# Changes to a minibinder against a molybdenum ABC transporter ATP-binding protein

The target was the molybdenum ABC transporter ATP-binding protein from Hyphomicrobiales.

Target sequence: MSTTLVARVLRHDTRYGLSTLFFGDGELRVPLVDAPAGSGVRVTICARDVSIALSRPMDVSITNRLPGTIVALEPLALPFVRIGFNLGSTVLDVLVTSESVERLGLEPHLNAWAMIKTVAIGKDAVEPHDLPRPRTWRGTDSPDREPT

Starting binder sequence: SKKYRKKLKKKLKELFKEFLPGVESPNDLQYIFFLAKEIAKDVLEEYLEDNPEFKKKYGKEVEEKFEDYFNSLRKVFNKHIEELFEFVLEKNKQ

The predicted pose of the binder on its target:
Amino acid sequence: MSTTLVARVLRHDTRYGLSTLFFGDGELRVPLVDAPAGSGVRVTICARDVSIALSRPMDVSITNRLPGTIVALEPLALPFVRIGFNLGSTVLDVLVTSESVERLGLEPHLNAWAMIKTVAIGKDAVEPHDLPRPRTWRGTDSPDREPT
Amino acid sequence: SKKYRKKLKKKLKELFKEFLPGVESPNDLQYIFFLAKEIAKDVLEEYLEDNPEFKKKYGKEVEEKFEDYFNSLRKVFNKHIEELFEFVLEKNKQ
């Protein structure tokens, strides 16, 4: 279970071996991408590598902290629950336990933060994407935006 | 503070001069938006490094407010991105 999003390289920080990517709903900090700034990329995020916090995470080692809204909870085979987490125009799949759902009171329409460790976005999770589609906010699509 | 505001204005003007003529899609405007955010963040970090007592006392709060501000701006920017794109294309034809 994973989510793929289309982003572009914003810049590199070779001192730390990291890159910053951007997409319509925010930014991602990833291990250094071998592509020039402005290049299109596809990023695959495993649902098991995403955590939920109910308040802005502070004093944590997790760099990728994306604000959003819970829009779905789907119970799976115990102990798993799939959460649909809306970032704006992208819905991120998140895998949590039913115990965590109950303990935190997770429910649809709740505002929260998705957390993704930079190291969880491995080299194989970021692939070239030659022609990122033009985007409007809220996910408007046009035929001219083909390579997303 | 006036020093840093002037520096920011200069860097943003240079950014727009370099990249606005090449805008061919709304995604190019998103690129410019996030580059502008990075410039603003770099100037803020420079201020904090130049003022270590202020950084120690208020640094976390200022960084959080900066991120909240730009998240709000990004939502407004995204809401109007098609209008902005059409305006930029019109200007680039002149």

All structures and effects on binding described here were computed, not measured.

## Helix 2 and the surface around target Leu10 and Phe22

Trial 1 combined P26E and Q30F in binder helix 2. Pro26 had no lasting target contact, and Gln30 grazed target Phe22 and Gly24. Predicted affinity fell, leaving the starting design as the incumbent. Phe30 lay against both target residues and Glu26 made no steady contact, but the binder shifted, suggesting that the added packing did not suit the original placement.

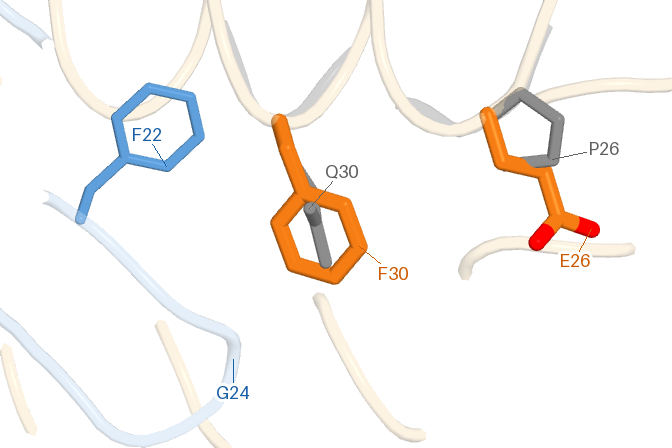
Q30F and P26E near target Phe22 and Gly24, with the old binder overlaid on the new pose (old side chains gray, new orange, target blue). Each close-up shows one of several predicted models, with close polar atoms joined by dashes; the description keeps to bonds found in a majority of the models.

Trial 2 paired P26W with N78V in helix 3, where Asn78 had hydrogen-bonded to the backbone of target Gly24. Predicted binding was greatly reduced, and no reliable complex emerged. Valine cannot form that side-chain bond, although the bulky Trp26 may also have contributed.

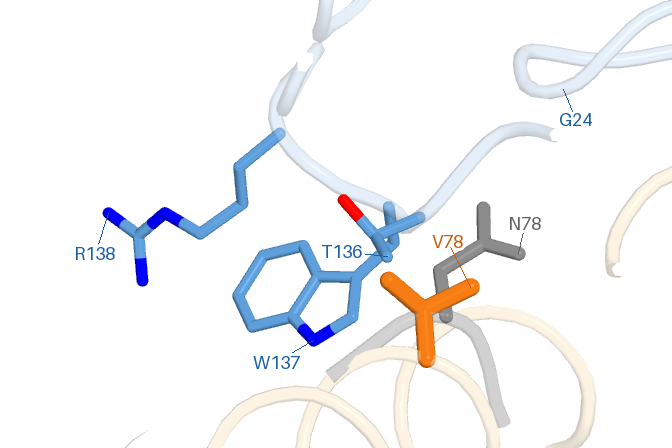
N78V superimposed on the earlier pose, with target Gly24 and Trp137.

F34D and D68A followed in trial 3. Phe34 had rested on target Leu10, Phe22, Gly26 and Glu27, while Asp68 formed a salt bridge with target Arg56. The pair was predicted to be highly deleterious, and the binder could not be placed with confidence. Aspartate at 34 would remove hydrophobic cover and bring negative charge near Glu27, while alanine at 68 would forfeit the bridge.

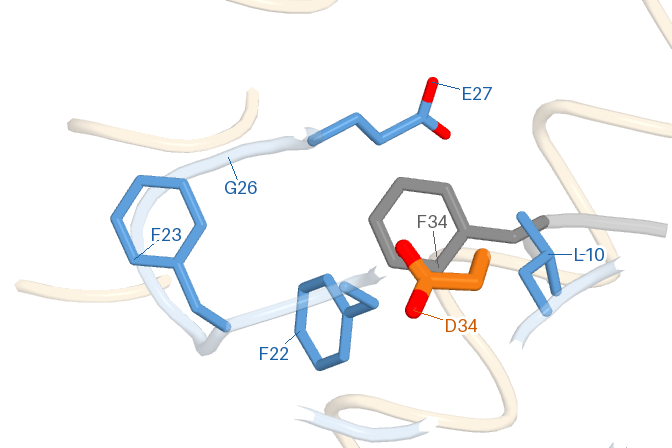
F34D beside target Leu10, Phe22 and Glu27.

Trial 4 introduced F34Q at the same site and R74Y in helix 3, where Arg74 had leaned on target Asp25. Predicted affinity dropped sharply, again without a credible pose. Glutamine is uncharged, so loss of the ring may have mattered in both position 34 variants, though neither was tested alone.

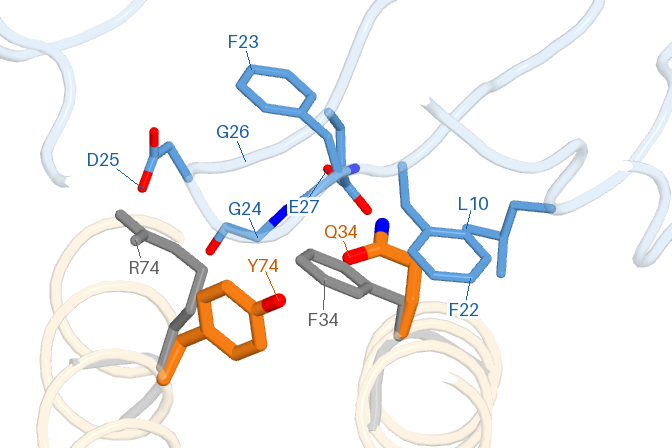
F34Q and R74Y on the earlier pose, with target Leu10, Phe22 and Asp25.

Trial 5 made Q30E, D42E, K60E and D68E. Gln30 sat at the edge of target Phe22, and the other three formed salt bridges with target Arg11, Asp59 and Arg56, respectively. Predicted affinity was far lower, and the binding mode was unresolved. Glu60 would repel Asp59, and the longer acids at 42 and 68 may have fitted their arginines poorly.

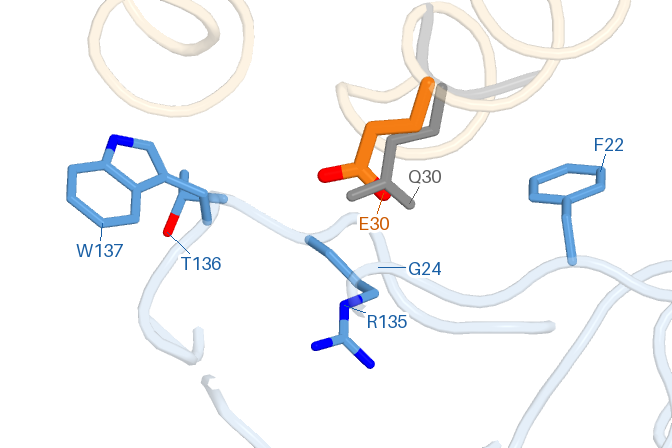
Q30E on the earlier pose, near target Phe22 and Gly24.

In trial 6, Y31R and L35F altered the middle of helix 2. Tyr31 had covered target Leu10, Phe22 and Gly38, and Leu35 also touched Leu10. The changes were predicted to be very harmful and yielded no dependable complex. Arginine would put a charge on a hydrophobic patch near target Arg8, and phenylalanine may have crowded Leu10.

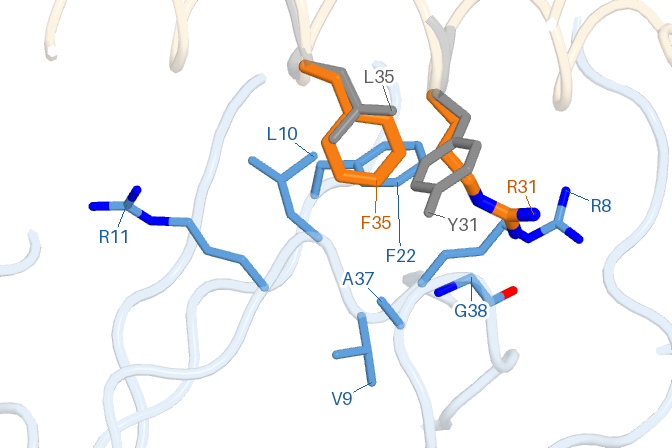
Y31R and L35F on the earlier pose, with target Arg8, Leu10 and Phe22.

## The target's C-terminal segment and the region around Arg11

Trial 7 joined F19Y in helix 1 to E64Q in helix 3. Phe19 had no steady target contact, whereas Glu64 lay against target Arg56 and Met58. Predicted binding was improved, and this variant became the incumbent. Tyr19 settled against target Trp137, with a backbone hydrogen bond to it and another hydrogen bond to target Thr140. Gln64 kept its neighbours, and binder Asp28 gained packing with target Pro134 and Trp137. Closer engagement of the target's tail may explain the gain, although removing the charge at 64 could also have helped.

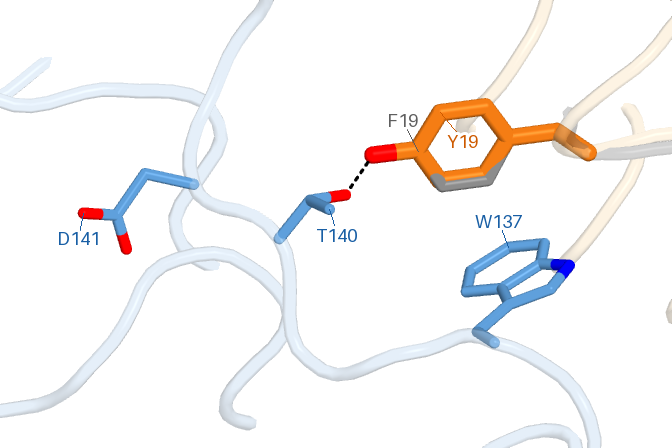
F19Y with target Trp137 and Thr140, the old binder overlaid on the new pose.

Trial 8 tested L35N and E67M. Leu35 touched target Leu10 and Ser142, and Glu67 in helix 3 lay near the like charge of target Glu27. Predicted affinity fell steeply, with no trustworthy pose. Any relief of repulsion was perhaps outweighed by setting a polar amide against Leu10. Together with the Phe35 variant, this suggested a preference for leucine's shape and hydrophobicity.

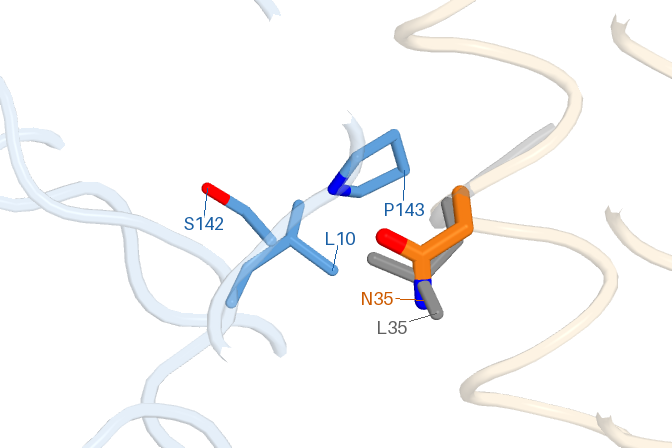
L35N on the earlier pose, with target Leu10, Ser142 and Pro143.

Trial 9 comprised E18F, G22A, E38D and N78S. Glu18 and Gly22 in helix 1 brushed the target's tail, and Asn78 bonded to the target Gly24 backbone. Glu38 in helix 2 touched target Leu10 and formed a salt bridge with Arg11, close to Glu27. The set was predicted to be deleterious. Phe18, Ala22 and Ser78 met target Pro143, Pro134 and Asp25, respectively. However, the shorter Asp38 kept its bridge without reaching Leu10, and binder Asp42 lost its own bridge to Arg11. Those losses may have outweighed the gains.

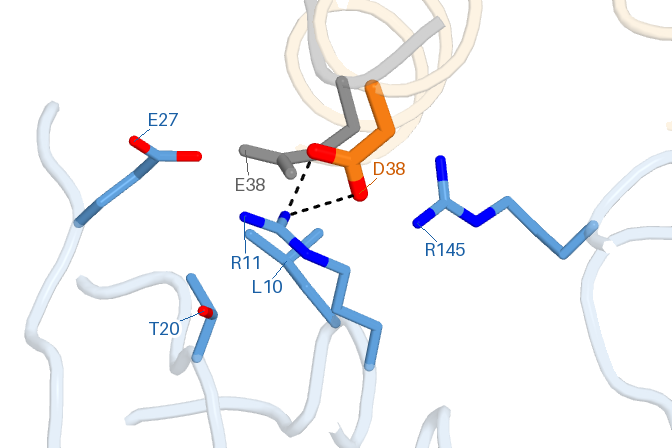
E38D among target Leu10, Arg11 and Glu27.

Trial 10 coupled K11R, at a helix 1 position without steady target contact, with E38F, which replaced the same partner of target Arg11. Predicted binding was much reduced. Binder Arg11 made no lasting contact, while Phe38 nestled against target Leu10, Arg11 and Thr20. Nonpolar packing was probably a poor substitute for a polar interaction at this charged site.

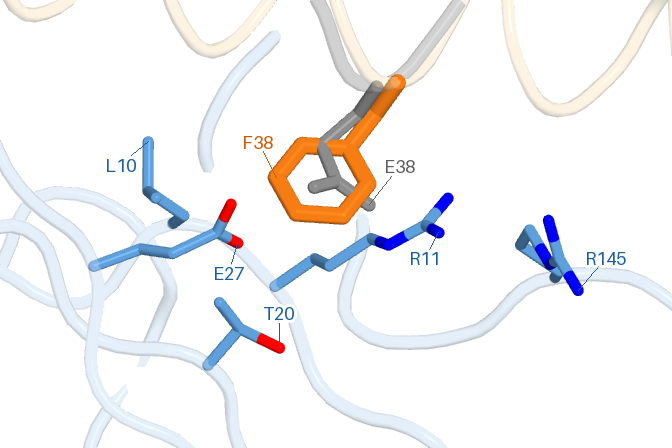
E38F with target Leu10, Arg11, Thr20 and Glu27.

D28L and I39V, both in helix 2, made up trial 11. Asp28 had lain against target Pro134 and Trp137, and Ile39 against target Pro143. Predicted affinity was markedly lower. Leu28 retained only Pro134, Val39 lost touch with the target, and the bridge from binder Asp42 to target Arg11 disappeared. A looser hold on both the tail and Arg11 was a plausible cause.

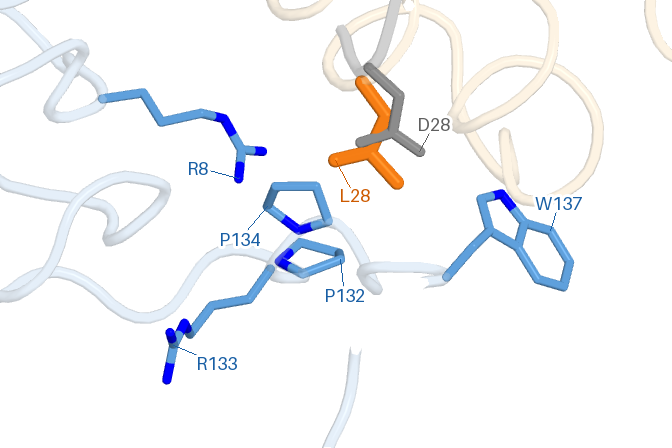
D28L near target Arg8, Pro134 and Trp137.

Trial 12 applied E38H and Q64M. Glu38 had paired with target Arg11 despite the nearby acid of target Glu27, and Gln64 had touched target Arg56 and Met58. Predicted affinity rose, and both changes entered the incumbent. His38 lay against Arg11 and hydrogen-bonded to Glu27, while Met64 rested on Arg56. Binder Glu67 was also no longer close to Glu27. A compact polar ring may suit this pair of opposite charges better than an acid or phenylalanine, though the share due to Met64 was not isolated.

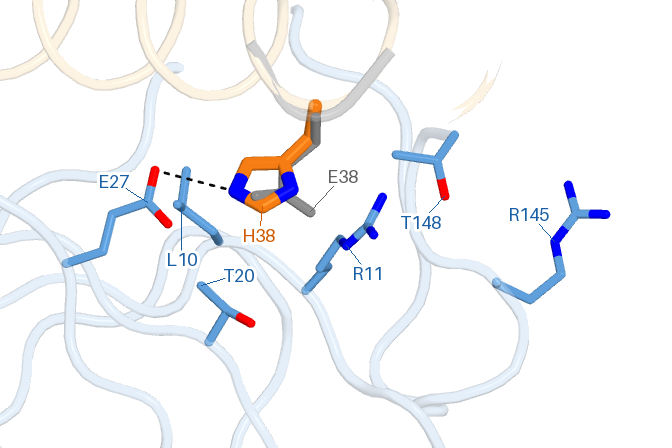
E38H with target Leu10, Arg11 and Glu27.

Trial 13 changed helix 2 with N27W, D28S, H38Y and D42Y. Asn27 and Asp28 had engaged target Arg8 through a hydrogen bond and a salt bridge, His38 bonded to target Glu27, and Asp42 paired with target Arg11. The combination was predicted to be severely harmful, and the pose was undetermined. Large aromatics probably disrupted these polar interactions; tyrosine may have been too long to replace histidine.

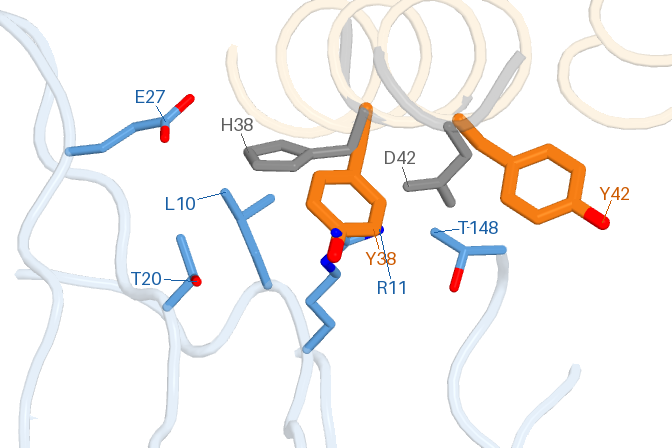
H38Y and D42Y on the earlier pose, with target Arg11 and Glu27.

## Helix 1, target Trp137 and neighbouring contacts

Trial 14 combined Y19I and Q30W. Tyr19 had rested on target Trp137 and made a backbone hydrogen bond with it, and Gln30 touched target Phe22. Predicted affinity was lower. Ile19 kept the packing but not the bond, and Trp30 found no additional partner. Binder Asn27 also lost its bond to target Arg8 and its contact with Phe22, possibly through crowding by Trp30.

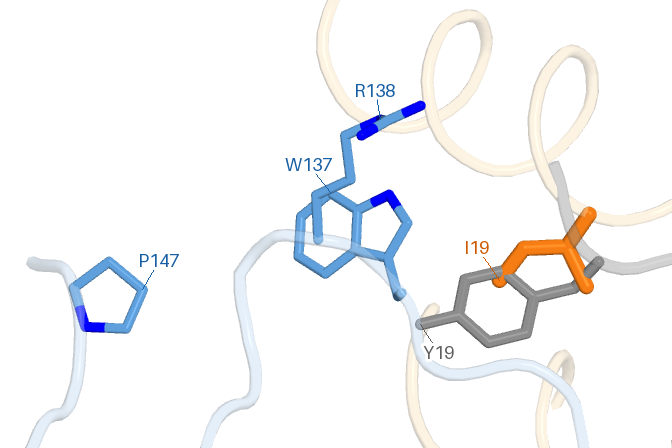
Y19I beside target Trp137 and Arg138.

Trial 15 brought together Y19Q, P21S, D42W and N78S. Pro21 had no steady contact, while Tyr19, Asp42 and Asn78 engaged target Trp137, Arg11 and Gly24, respectively. Predicted binding was reduced. The binder shifted, Gln19 touched Trp137 without the hydrogen bond, and the other new side chains only skimmed the target. Losing polar interactions at 19, 42 and 78 probably loosened the interface.

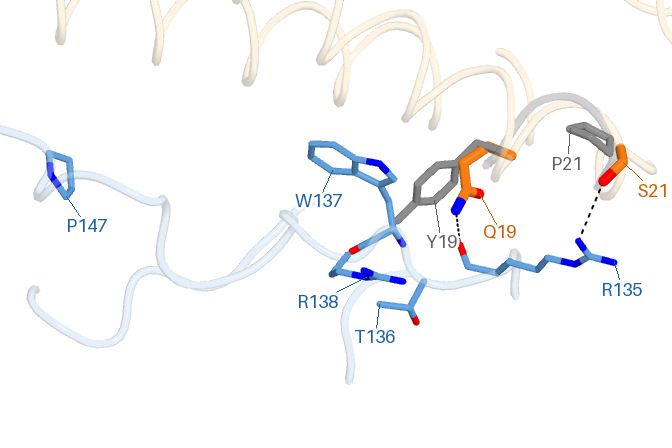
Y19Q and P21S near target Arg135 and Trp137.

In trial 16, the changes were E18K, Q30K, F34Y and N71L. Glu18 had formed a salt bridge with target Arg138, Gln30 touched target Phe22, Phe34 covered the target's Leu10 and Phe22 patch, and Asn71 in helix 3 grazed target Pro67. The set was predicted to be beneficial and was carried forward. Tyr34 and Lys30 preserved their predecessors' contacts, while Lys18 and Leu71 touched the target only lightly. Binder Tyr31 gained a hydrogen bond to the target Val9 backbone and binder Glu67 a bridge to target Arg56, but the polar links to target Arg8 and Arg138 were lost. These mixed contacts did not clearly explain the gain.

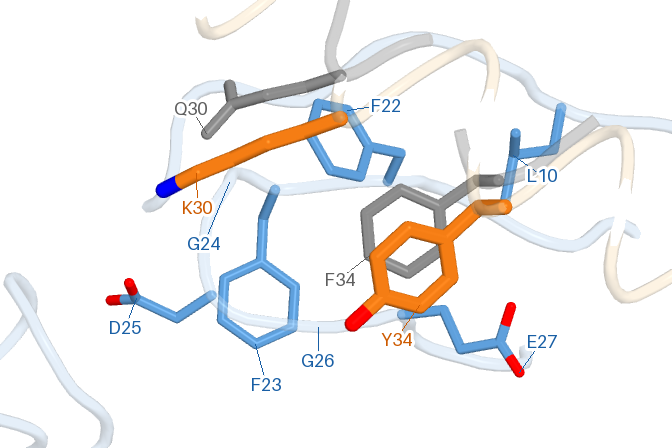
F34Y and Q30K with target Leu10, Phe22 and Glu27.

## The acidic stretch from target Asp25 to Glu27

Trial 17 paired V23E with K37Q. Val23, in a binder loop, had brushed target Trp137, and Lys37 in helix 2 formed a salt bridge with target Glu27. Predicted affinity fell substantially. Gln37 made no steady contact, Glu23 met target Thr136, and the binder moved, separating its Tyr19 from Trp137. New salt bridges elsewhere apparently did not compensate.

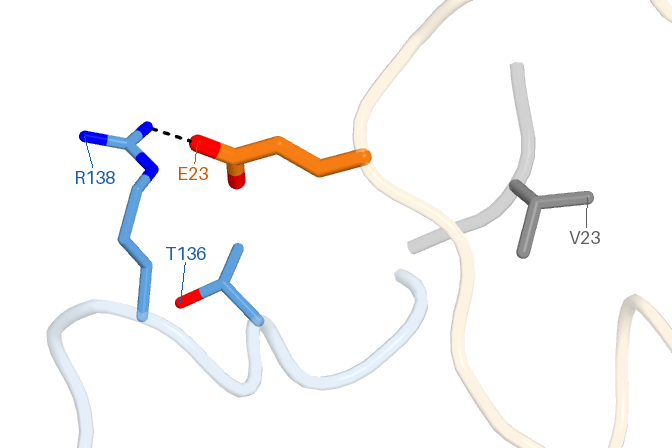
V23E with target Thr136 and Arg138, the old binder overlaid on the new pose.

Trial 18 tested D42P and R74A. Asp42 had paired with target Arg11, and Arg74 hydrogen-bonded to the backbone of target Asp25. The changes were predicted to be harmful. Neither replacement held a target contact, and binder Glu67 left target Arg56 for a position near the like charge of Glu27. These losses were a likely cause, and proline may also have strained helix 2.

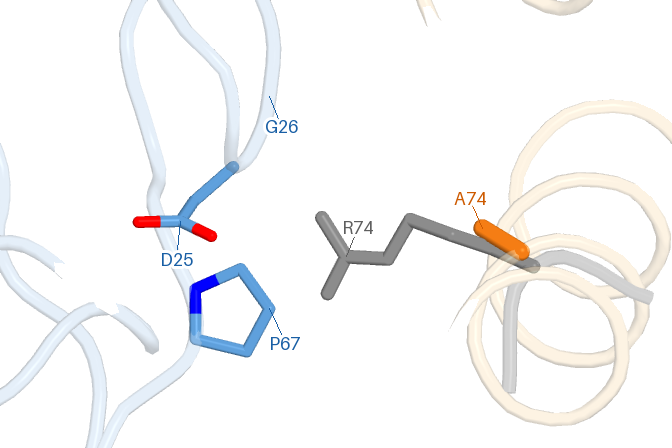
R74A near target Asp25, Gly26 and Pro67.

## What the predictions favor

The best design was the incumbent from trial 16, carrying E18K, F19Y, Q30K, F34Y, E38H, E64M and N71L relative to the start. Its predicted affinity was far higher, and its interface was modelled with confidence.

Final binder sequence: SKKYRKKLKKKLKELFKKYLPGVESPNDLKYIFYLAKHIAKDVLEEYLEDNPEFKKKYGKEVEMKFEDYFLSLRKVFNKHIEELFEFVLEKNKQ

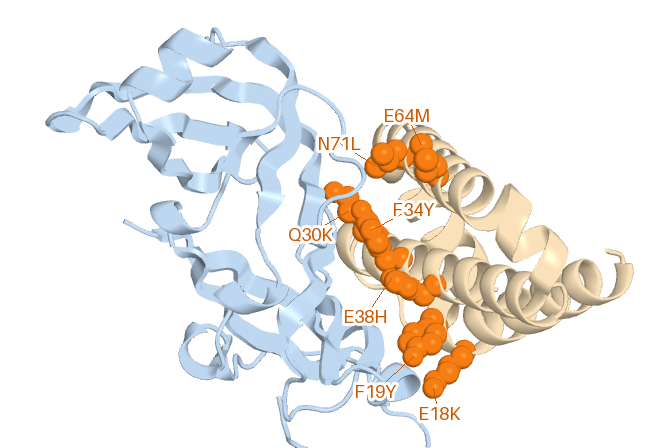
The final complex, with the target pale blue, the binder pale orange and side chains that differ from the start as orange spheres.

Every trial changed several residues, so preferences at single positions remain inferences. The predictions favored a hydrophobic core over target Leu10 and Phe22, supplied by binder Tyr31, an aromatic ring at 34 and Leu35. Beside it, target Trp137 was held by binder Tyr19, Asp28, Tyr31 and Ile32, with tyrosine at 19 offering both packing and hydrogen bonding.

Around that core, the predictions favored complementary polar groups: histidine at 38 between target Arg11 and Glu27, lysine at 37 for Glu27, and aspartate at 42 for Arg11. In helix 3, binder Lys60 paired with target Asp59, Glu67 and Asp68 with Arg56, and Arg74 with the Asp25 backbone. An uncharged side chain at 64 suited the surface by target Met58.

The predictions argued against replacing the core residues with charged or amide side chains, placing phenylalanine, tryptophan or glutamate at 30, using phenylalanine or tyrosine at 38, and giving up the salt bridges at 37 and 42. Extra nonpolar contact generally did not compensate when nearby polar interactions were lost.